# Substitutions in a nanobody against a bacterial acyl-CoA thioester hydrolase

The target, acyl-CoA thioester hydrolase: MSRLHEVSVEFEVPFHDVDILHIVWHGHYYKYMEYGRTALMRSRGLDVPDLQRLGYASLLVDSHCRYTYPLRYADRVRVDAWFVSVTPRLVVAYRIRNLNQDRCSARGQTILVTTDQEGRLLPETPDALLKYLV

The starting nanobody: EVQLVESGGGLVQPGRSLTLSCAASGFNIEDYKMGWYRQAPGKQRELVAAISDVGTEYADSVKGRFTISRDNAKNSIYLQMNSLRPEDTALYYCAATRGRGSILIYYWGQGTQVTVSS

Predicted complex (target, then binder):
Amino acid sequence: MSRLHEVSVEFEVPFHDVDILHIVWHGHYYKYMEYGRTALMRSRGLDVPDLQRLGYASLLVDSHCRYTYPLRYADRVRVDAWFVSVTPRLVVAYRIRNLNQDRCSARGQTILVTTDQEGRLLPETPDALLKYLV
Amino acid sequence: EVQLVESGGGLVQPGRSLTLSCAASGFNIEDYKMGWYRQAPGKQRELVAAISDVGTEYADSVKGRFTISRDNAKNSIYLQMNSLRPEDTALYYCAATRGRGSILIYYWGQGTQVTVSS
Repeated sequence: MSRLHEVSVEFEVPFHDVDILHIVWHGHYYKYMEYGRTALMRSRGLDVPDLQRLGYASLLVDSHCRYTYPLRYADRVRVDAWFVSVTPRLVVAYRIRNLNQDRCSARGQTILVTTDQEGRLLPETPDALLKYLV
Repeated sequence: EVQLVESGGGLVQPGRSLTLSCAASGFNIEDYKMGWYRQAPGKQRELVAAISDVGTEYADSVKGRFTISRDNAKNSIYLQMNSLRPEDTALYYCAATRGRGSILIYYWGQGTQVTVSS
């Protein structure tokens, strides 16, 4: 079984993401995961404006990233993003690969909860959203 | 919204032919680079063939045997696979690729299995 609704994004490491150790500073990996998550949500028709129109928002409540191989200036990077589950919370998994060295650079996961327009946390993913995710 | 559905896979004998189809919805294939990729067990996904407004491209291993085509009216692409070999055995994915600023975005289908064996 392939990953649920997997998308990939590819880009080049810019100079300003690199630190004094000549590698990408670890915090930028969360930005890279967000590139993948944005493409994933857009592919389902659930970008931020779509959620707002439906009366909802997504709030990140947990994230982690495990680093296994560096990214350096001008490396080509691929971020794969897919849903692990879509209810009661959105759980998105990521793989970040260094394409120049053909190595996995990081793996990660984020957990998002759905809120209403007043910012109230909903206990599960609304049925109105689930139809876009299955 | 973006959906790619592959079909046409199966078990075939070496030397035979198959045609794979990919139906796209939620976007117009004319605006994308469309392609077929394959993944054999234990290997990475590799490009097989791609088609866009600027032309076609093929992996060296399939040139002369495989032909990619598209039908904009049906919003679909096809892969004609002739002279199939056991090494063509893989899960075949339809893909749509589009740039957005400095980022390339790949949308993947679920894949259709092609198995070439006696």

Numbering is sequential along each chain, not by an antibody scheme. Every structure and outcome here is computed rather than measured.

The site is a target strand running from Val7 to Glu12, beside a helix bearing Tyr35, Arg42 and Ser43. The binder's CDR3 loop pairs with that strand through backbone hydrogen bonds, with framework contacts on either side. Each variant is made from the parent, the best design so far.

## R98K/I103R

Binder Arg98 has no steady target contact, while Ile103 rests against target Val9 and Tyr35. Where is this variant predicted to land relative to the parent?

Result: Far below it. No reliable binding pose emerges. A charge probably suits this hydrophobic patch poorly, though the two substitutions are not separated.

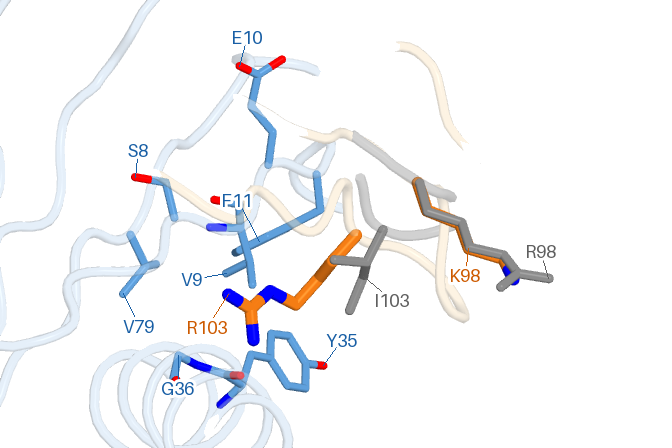
R98K/I103R laid onto the parent's pose near target Val9, Phe11 and Tyr35, with old side chains gray, new ones orange and target residues blue. Throughout, dashed lines are the polar contacts of just the one model drawn; some don't hold up in repeat predictions, and the text doesn't count them.

## L104Q/Y106V

Binder Leu104 pairs backbones with target Glu10. Binder Tyr106 does so with target Ser8, touches both residues and hydrogen-bonds to Glu10. What is the net effect on predicted binding?

Result: A large net loss. The binder cannot be placed with confidence, so no contacts reveal which substitution is responsible.

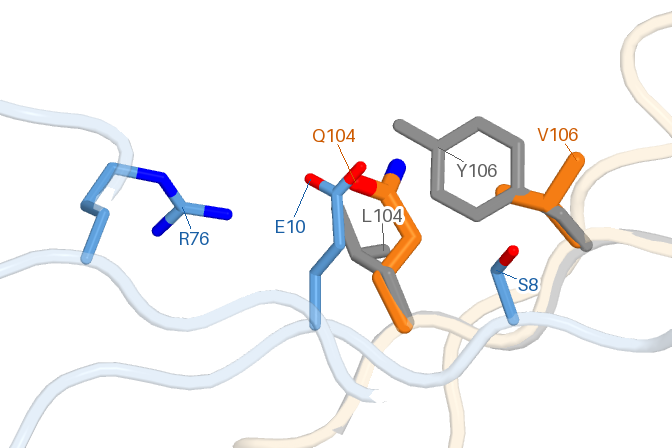
L104Q/Y106V beside target Ser8, Glu10 and Arg76.

## R100W/Y107Q

Binder Arg100 sits near the like charge of target Arg42, and Tyr107 lies against target Val7 and Ser43. Is this pair predicted to be favourable or unfavourable?

Result: Unfavourable. Trp100 contacts target Arg42, but Gln107 only grazes its neighbours. Losing the tyrosine's packing may outweigh any relief from repulsion.

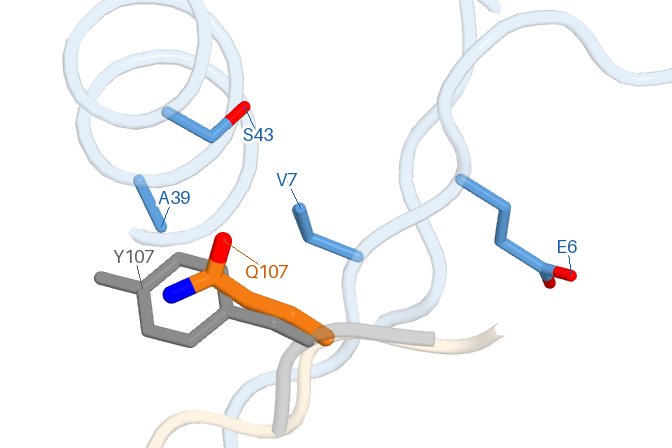
Y107Q beside target Glu6, Val7 and Ser43.

## I103N/Y106R

Binder Ile103 contacts target Val9 and Tyr35, while Tyr106 covers target Ser8 and Glu10. Should these substitutions favour binding or disfavour it?

Result: They strongly disfavour predicted binding. No dependable pose is found, plausibly because polar asparagine matches the hydrophobic patch poorly. Arg106 may contribute too.

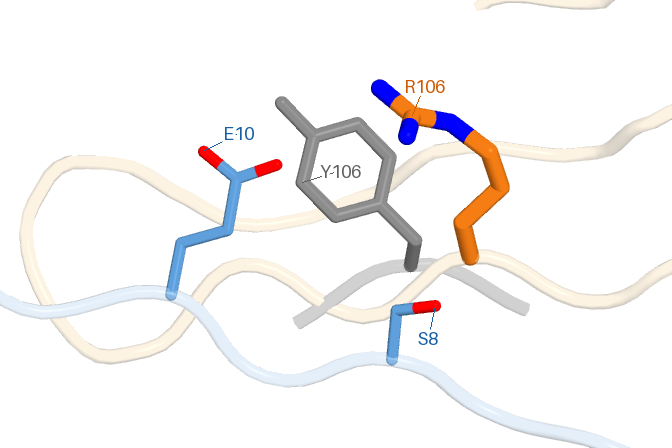
Y106R beside target Ser8 and Glu10.

## I103F/Y106V

The same binder residues change: Ile103, on target Val9 and Tyr35, and Tyr106, on target Ser8 and Glu10. How is predicted binding affected?

Result: Positively, and this variant becomes the parent. Phe103 keeps both contacts and also reaches target Phe11, suggesting that its ring fills the patch better. Val106 retains the backbone bond and packing with target Ser8 but gives up Glu10. Elsewhere, binder Glu1 gains contact with target Arg44.

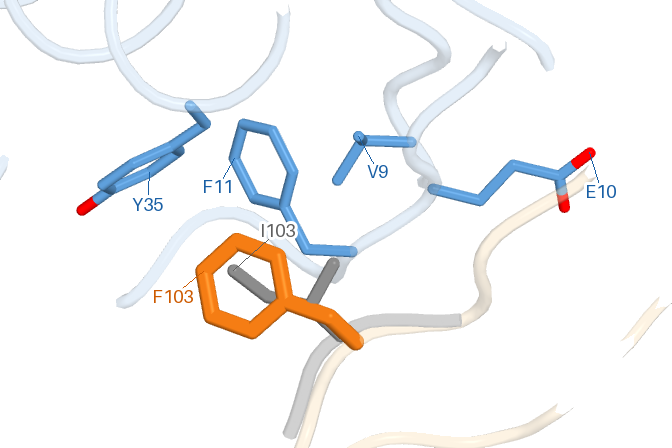
I103F beside target Val9, Phe11 and Tyr35.

## R100D/V106N

Binder Arg100 neighbours target Arg42, and Val106 lies along target Ser8. Should we expect this variant to bind worse than the parent?

Result: Yes, it is predicted to be worse. Asp100 hardly reaches target Arg42, so reversing the charge yields no salt bridge. Asn106 keeps valine's contacts, but may support a strand conformation less well.

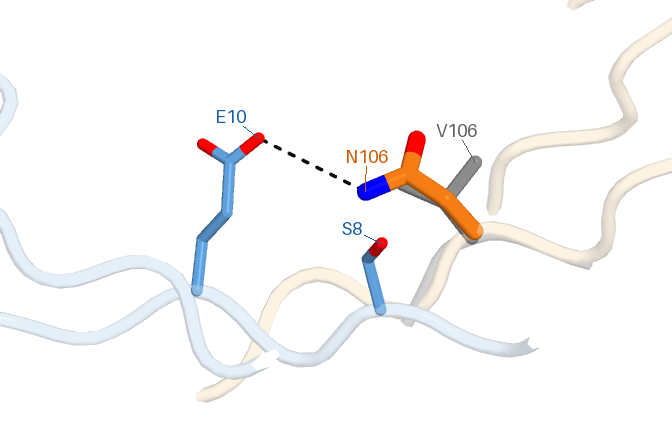
V106N beside target Ser8 and Glu10.

## F103W/L104Y

Binder Phe103 sits against target Val9, Phe11 and Tyr35, while Leu104 pairs with target Glu10. Where does the prediction put this variant relative to the parent?

Result: Far below it, without a trustworthy pose. Either larger ring might disturb the fit along the strand.

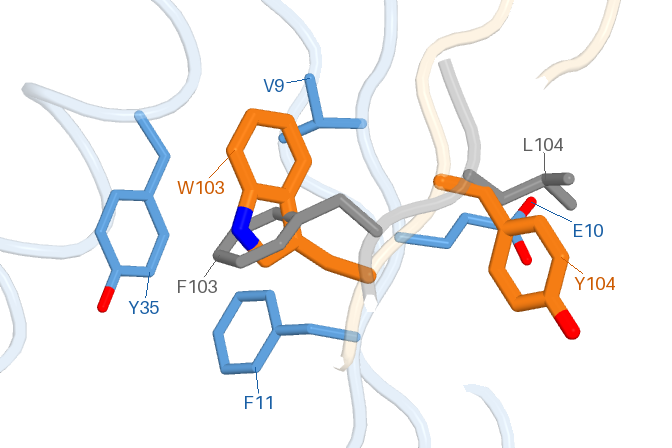
F103W/L104Y beside target Val9, Glu10, Phe11 and Tyr35.

## F103L/I105V

Binder Phe103 and Ile105 both touch target Val9 in the hydrophobic patch. What is the net effect on modelled binding?

Result: A net loss. Val105 still reaches target Val9, but Leu103 keeps only Phe11 and Tyr35. Binder Arg100 gains packing with target Arg42, while Trp108 loses a backbone bond to target Glu6. The smaller side chains probably underfill the patch.

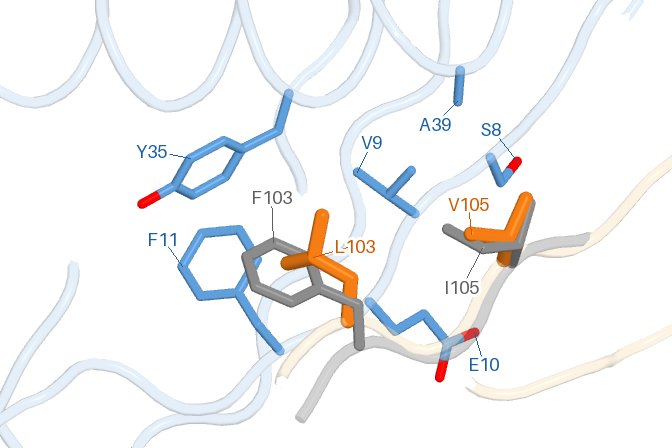
F103L/I105V beside target Val9, Phe11 and Tyr35.

## R100T/F103V

Binder Arg100 is near target Arg42, and Phe103 spans the hydrophobic patch. Is the predicted effect favourable or unfavourable?

Result: Very unfavourable. The pose becomes uncertain, perhaps because valine is too short to replace the ring.

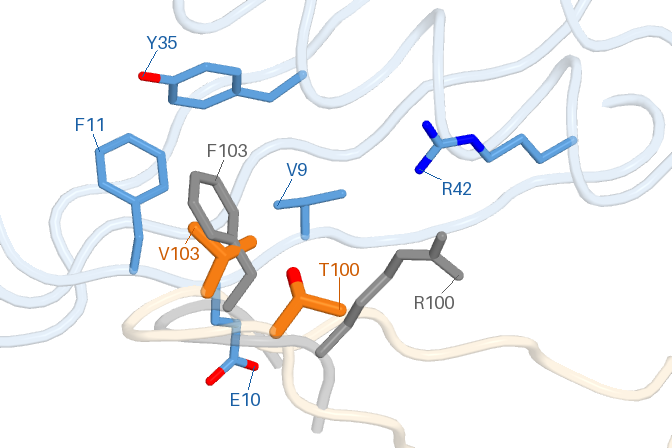
R100T/F103V beside target Val9, Phe11, Tyr35 and Arg42.

## F103G/Y107M

Binder Phe103 covers the patch around target Val9, and Tyr107 meets target Val7 and Ser43. Does replacing them favour or disfavour predicted binding?

Result: It greatly disfavours it. No convincing complex forms, likely reflecting the removal of two packing rings and the flexibility of glycine.

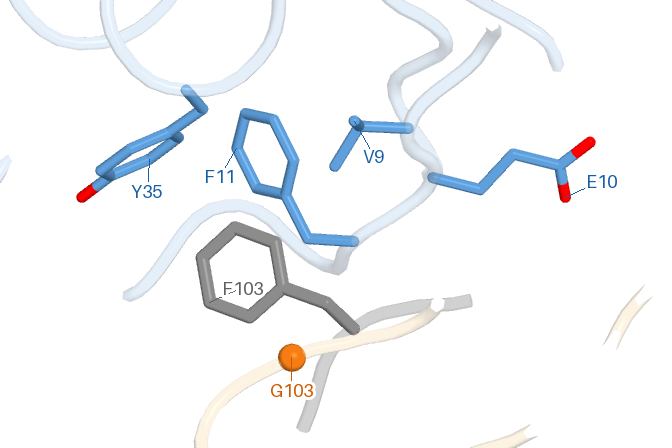
F103G laid onto the parent's pose near target Val9, Phe11 and Tyr35.

## R100W/L104H

Binder Arg100 lies by target Arg42, and Leu104 bonds to the backbone of target Glu10. How is computed binding affected?

Result: Very negatively, with no reliable pose. Histidine could in principle make the same backbone bond, so the cause is unclear.

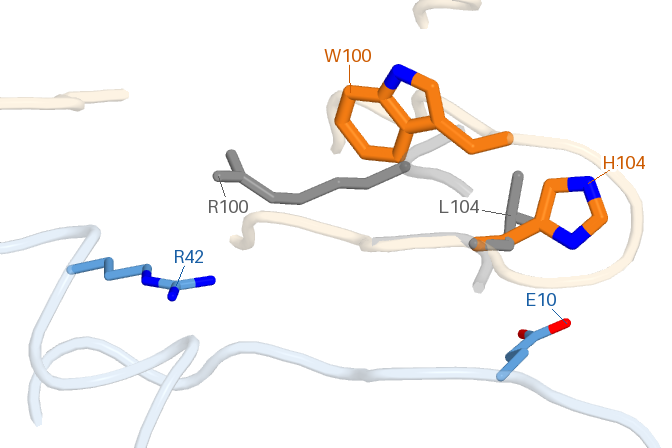
R100W/L104H beside target Glu10 and Arg42.

## R100Y/Y107I

Binder Arg100 is close to target Arg42, while Tyr107 touches target Val7 and Ser43. Is this variant expected to bind worse than the parent?

Result: Yes, the prediction is worse. Tyr100 makes no lasting contact, and Ile107 keeps target Val7 but loses Ser43. Tyrosine at 107 may be better at bridging strand and helix.

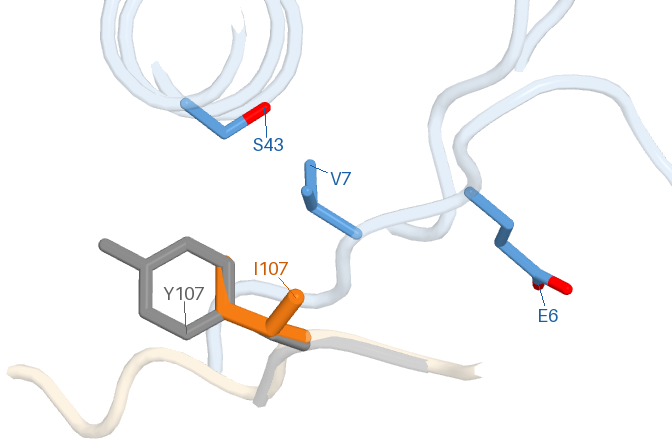
Y107I beside target Glu6, Val7 and Ser43.

## L104F/I105L

Binder Leu104 pairs with target Glu10, and Ile105 leans on target Val9. Where should this variant land against the parent?

Result: Far below it in predicted binding. Both interactions survive, and Phe104 adds packing against target Glu10, so the contacts do not explain the loss.

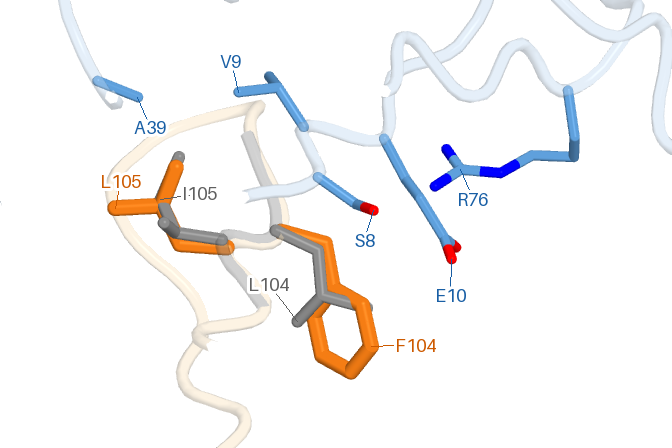
L104F/I105L beside target Val9, Glu10 and Arg76.

## S102R/F103I

Binder Ser102 brushes target Glu10 and Phe11, and Phe103 occupies the hydrophobic patch. What net effect on binding is predicted?

Result: A large net loss. Arg102 makes only glancing contact, and Ile103 misses target Phe11. Binder Ile105 loses target Val9, while binder Val2 and Trp108 lose hydrogen bonds to target Arg44 and Glu6. Removing the ring may loosen the wider interface.

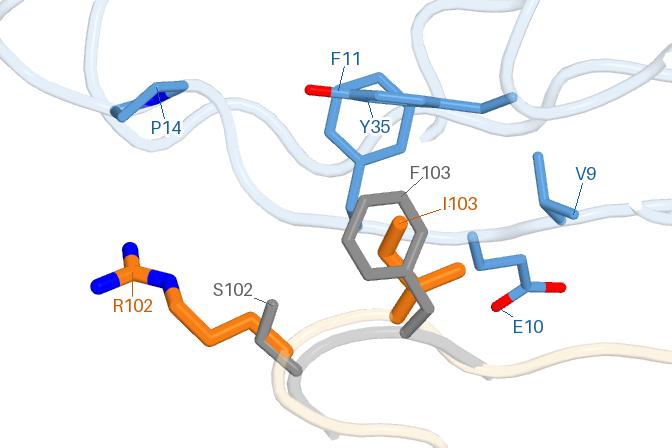
S102R/F103I beside target Val9, Glu10, Phe11 and Tyr35.

## F103K/I105W

Binder Phe103 and Ile105 share target Val9, with Phe103 also touching Phe11 and Tyr35. Is this pair favourable or unfavourable for modelled binding?

Result: Strongly unfavourable. The binder finds no dependable placement. A charge in the patch, crowding by tryptophan, or both could be responsible.

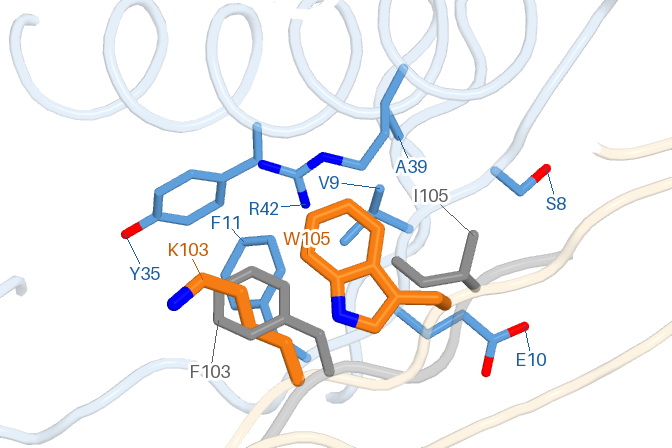
F103K/I105W beside target Val9, Phe11, Tyr35 and Ala39.

## R100K/L104F

Binder Arg100 sits near target Arg42, and Leu104 pairs with target Glu10. Does the prediction favour this variant or disfavour it?

Result: It strongly disfavours it. Lys100 has no stable contact, Phe104 adds packing with target Glu10, and binder Trp108 loses its backbone bond to target Glu6. Both variants containing L104F fare badly, hinting that a ring is unsuitable here.

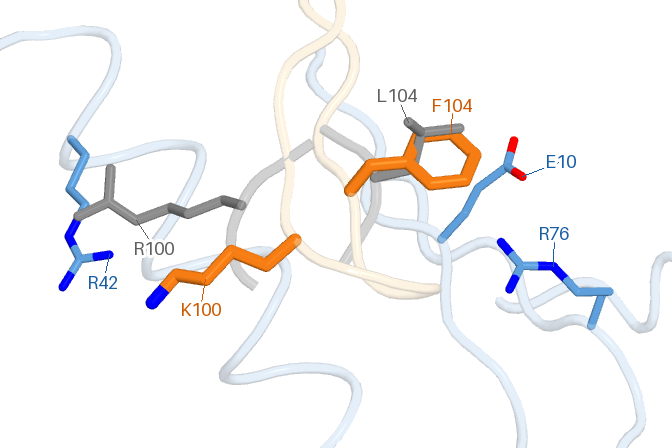
R100K/L104F beside target Glu10, Arg42 and Arg76.

## S102R/L104I

Binder Ser102 lightly touches target Glu10 and Phe11, while Leu104 pairs backbones with Glu10. How does predicted binding respond?

Result: Positively, and this variant becomes the parent. Arg102 skims target Glu10, Phe11, Glu12 and Tyr35, Ile104 keeps the backbone bond, and binder Gln44 gains packing against target Arg97. Beta-branched isoleucine may steady the strand, and arginine may complement the glutamates, but neither is tested alone.

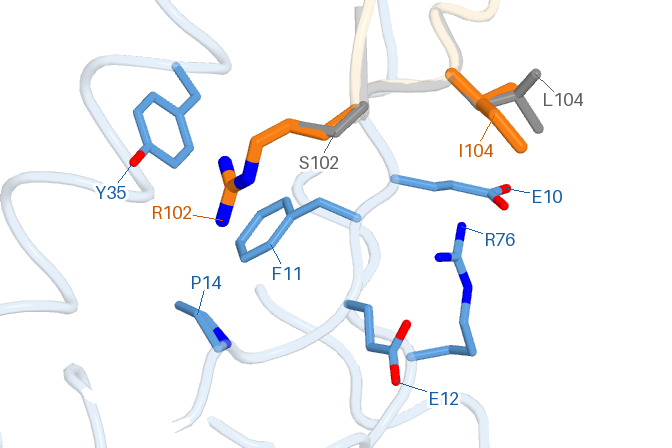
S102R/L104I beside target Glu10, Phe11, Glu12 and Tyr35.

## G99A/V106Y

Binder Gly99 has no persistent target contact, and Val106 pairs with and rests on target Ser8. Should this variant bind worse than the parent?

Result: No, it is predicted to bind about the same, and the parent stays. Tyr106 hydrogen-bonds to target Glu10, which binder Ile104 now also leans on. Binder Trp108 and Gln110 lose bonds to the backbones of target Glu6 and Arg3, possibly offsetting those gains.

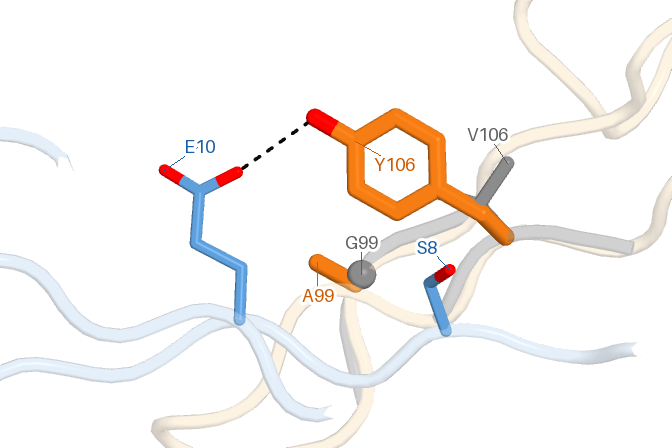
G99A/V106Y beside target Ser8 and Glu10.

## What this target wants

The best design carries S102R/I103F/L104I/Y106V and is predicted to bind far better than the start, with a confidently modelled interface.

Its sequence: EVQLVESGGGLVQPGRSLTLSCAASGFNIEDYKMGWYRQAPGKQRELVAAISDVGTEYADSVKGRFTISRDNAKNSIYLQMNSLRPEDTALYYCAATRGRGRFIIVYWGQGTQVTVSS

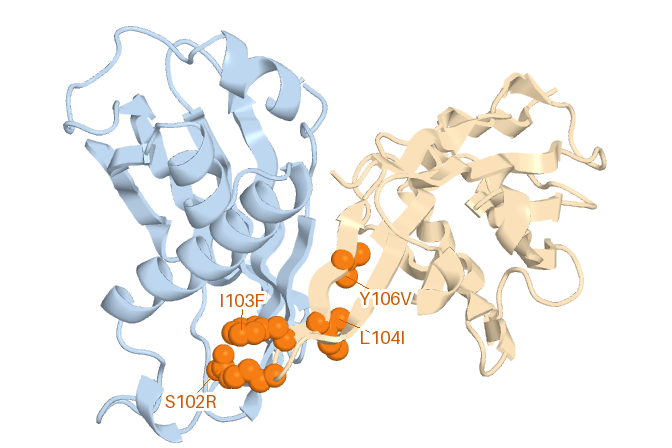
The final complex, with the target pale blue, the binder pale orange and side chains that differ from the start as orange spheres.

The predictions favour a CDR3 strand whose backbone at 104 and 106 pairs with target Glu10 and Ser8. Isoleucine appears to suit 104, while 106 accepts valine or tyrosine. The favoured packing comes from Phe103 across target Val9, Phe11 and Tyr35, Ile105 on target Val9, and Tyr107 between target Val7 and Ser43. Arginine is accommodated at binder position 102. Framework residues Val2, Gln44, Arg45 and Trp108, never varied, extend the interface.

The predictions argue against smaller, polar, charged or bulkier replacements for Phe103, rings or glutamine at 104, and replacing Ile105 or Tyr107. No variant replacing binder Arg100 improves, despite the like charge nearby. Because every substitution comes paired with another, these preferences remain inferences.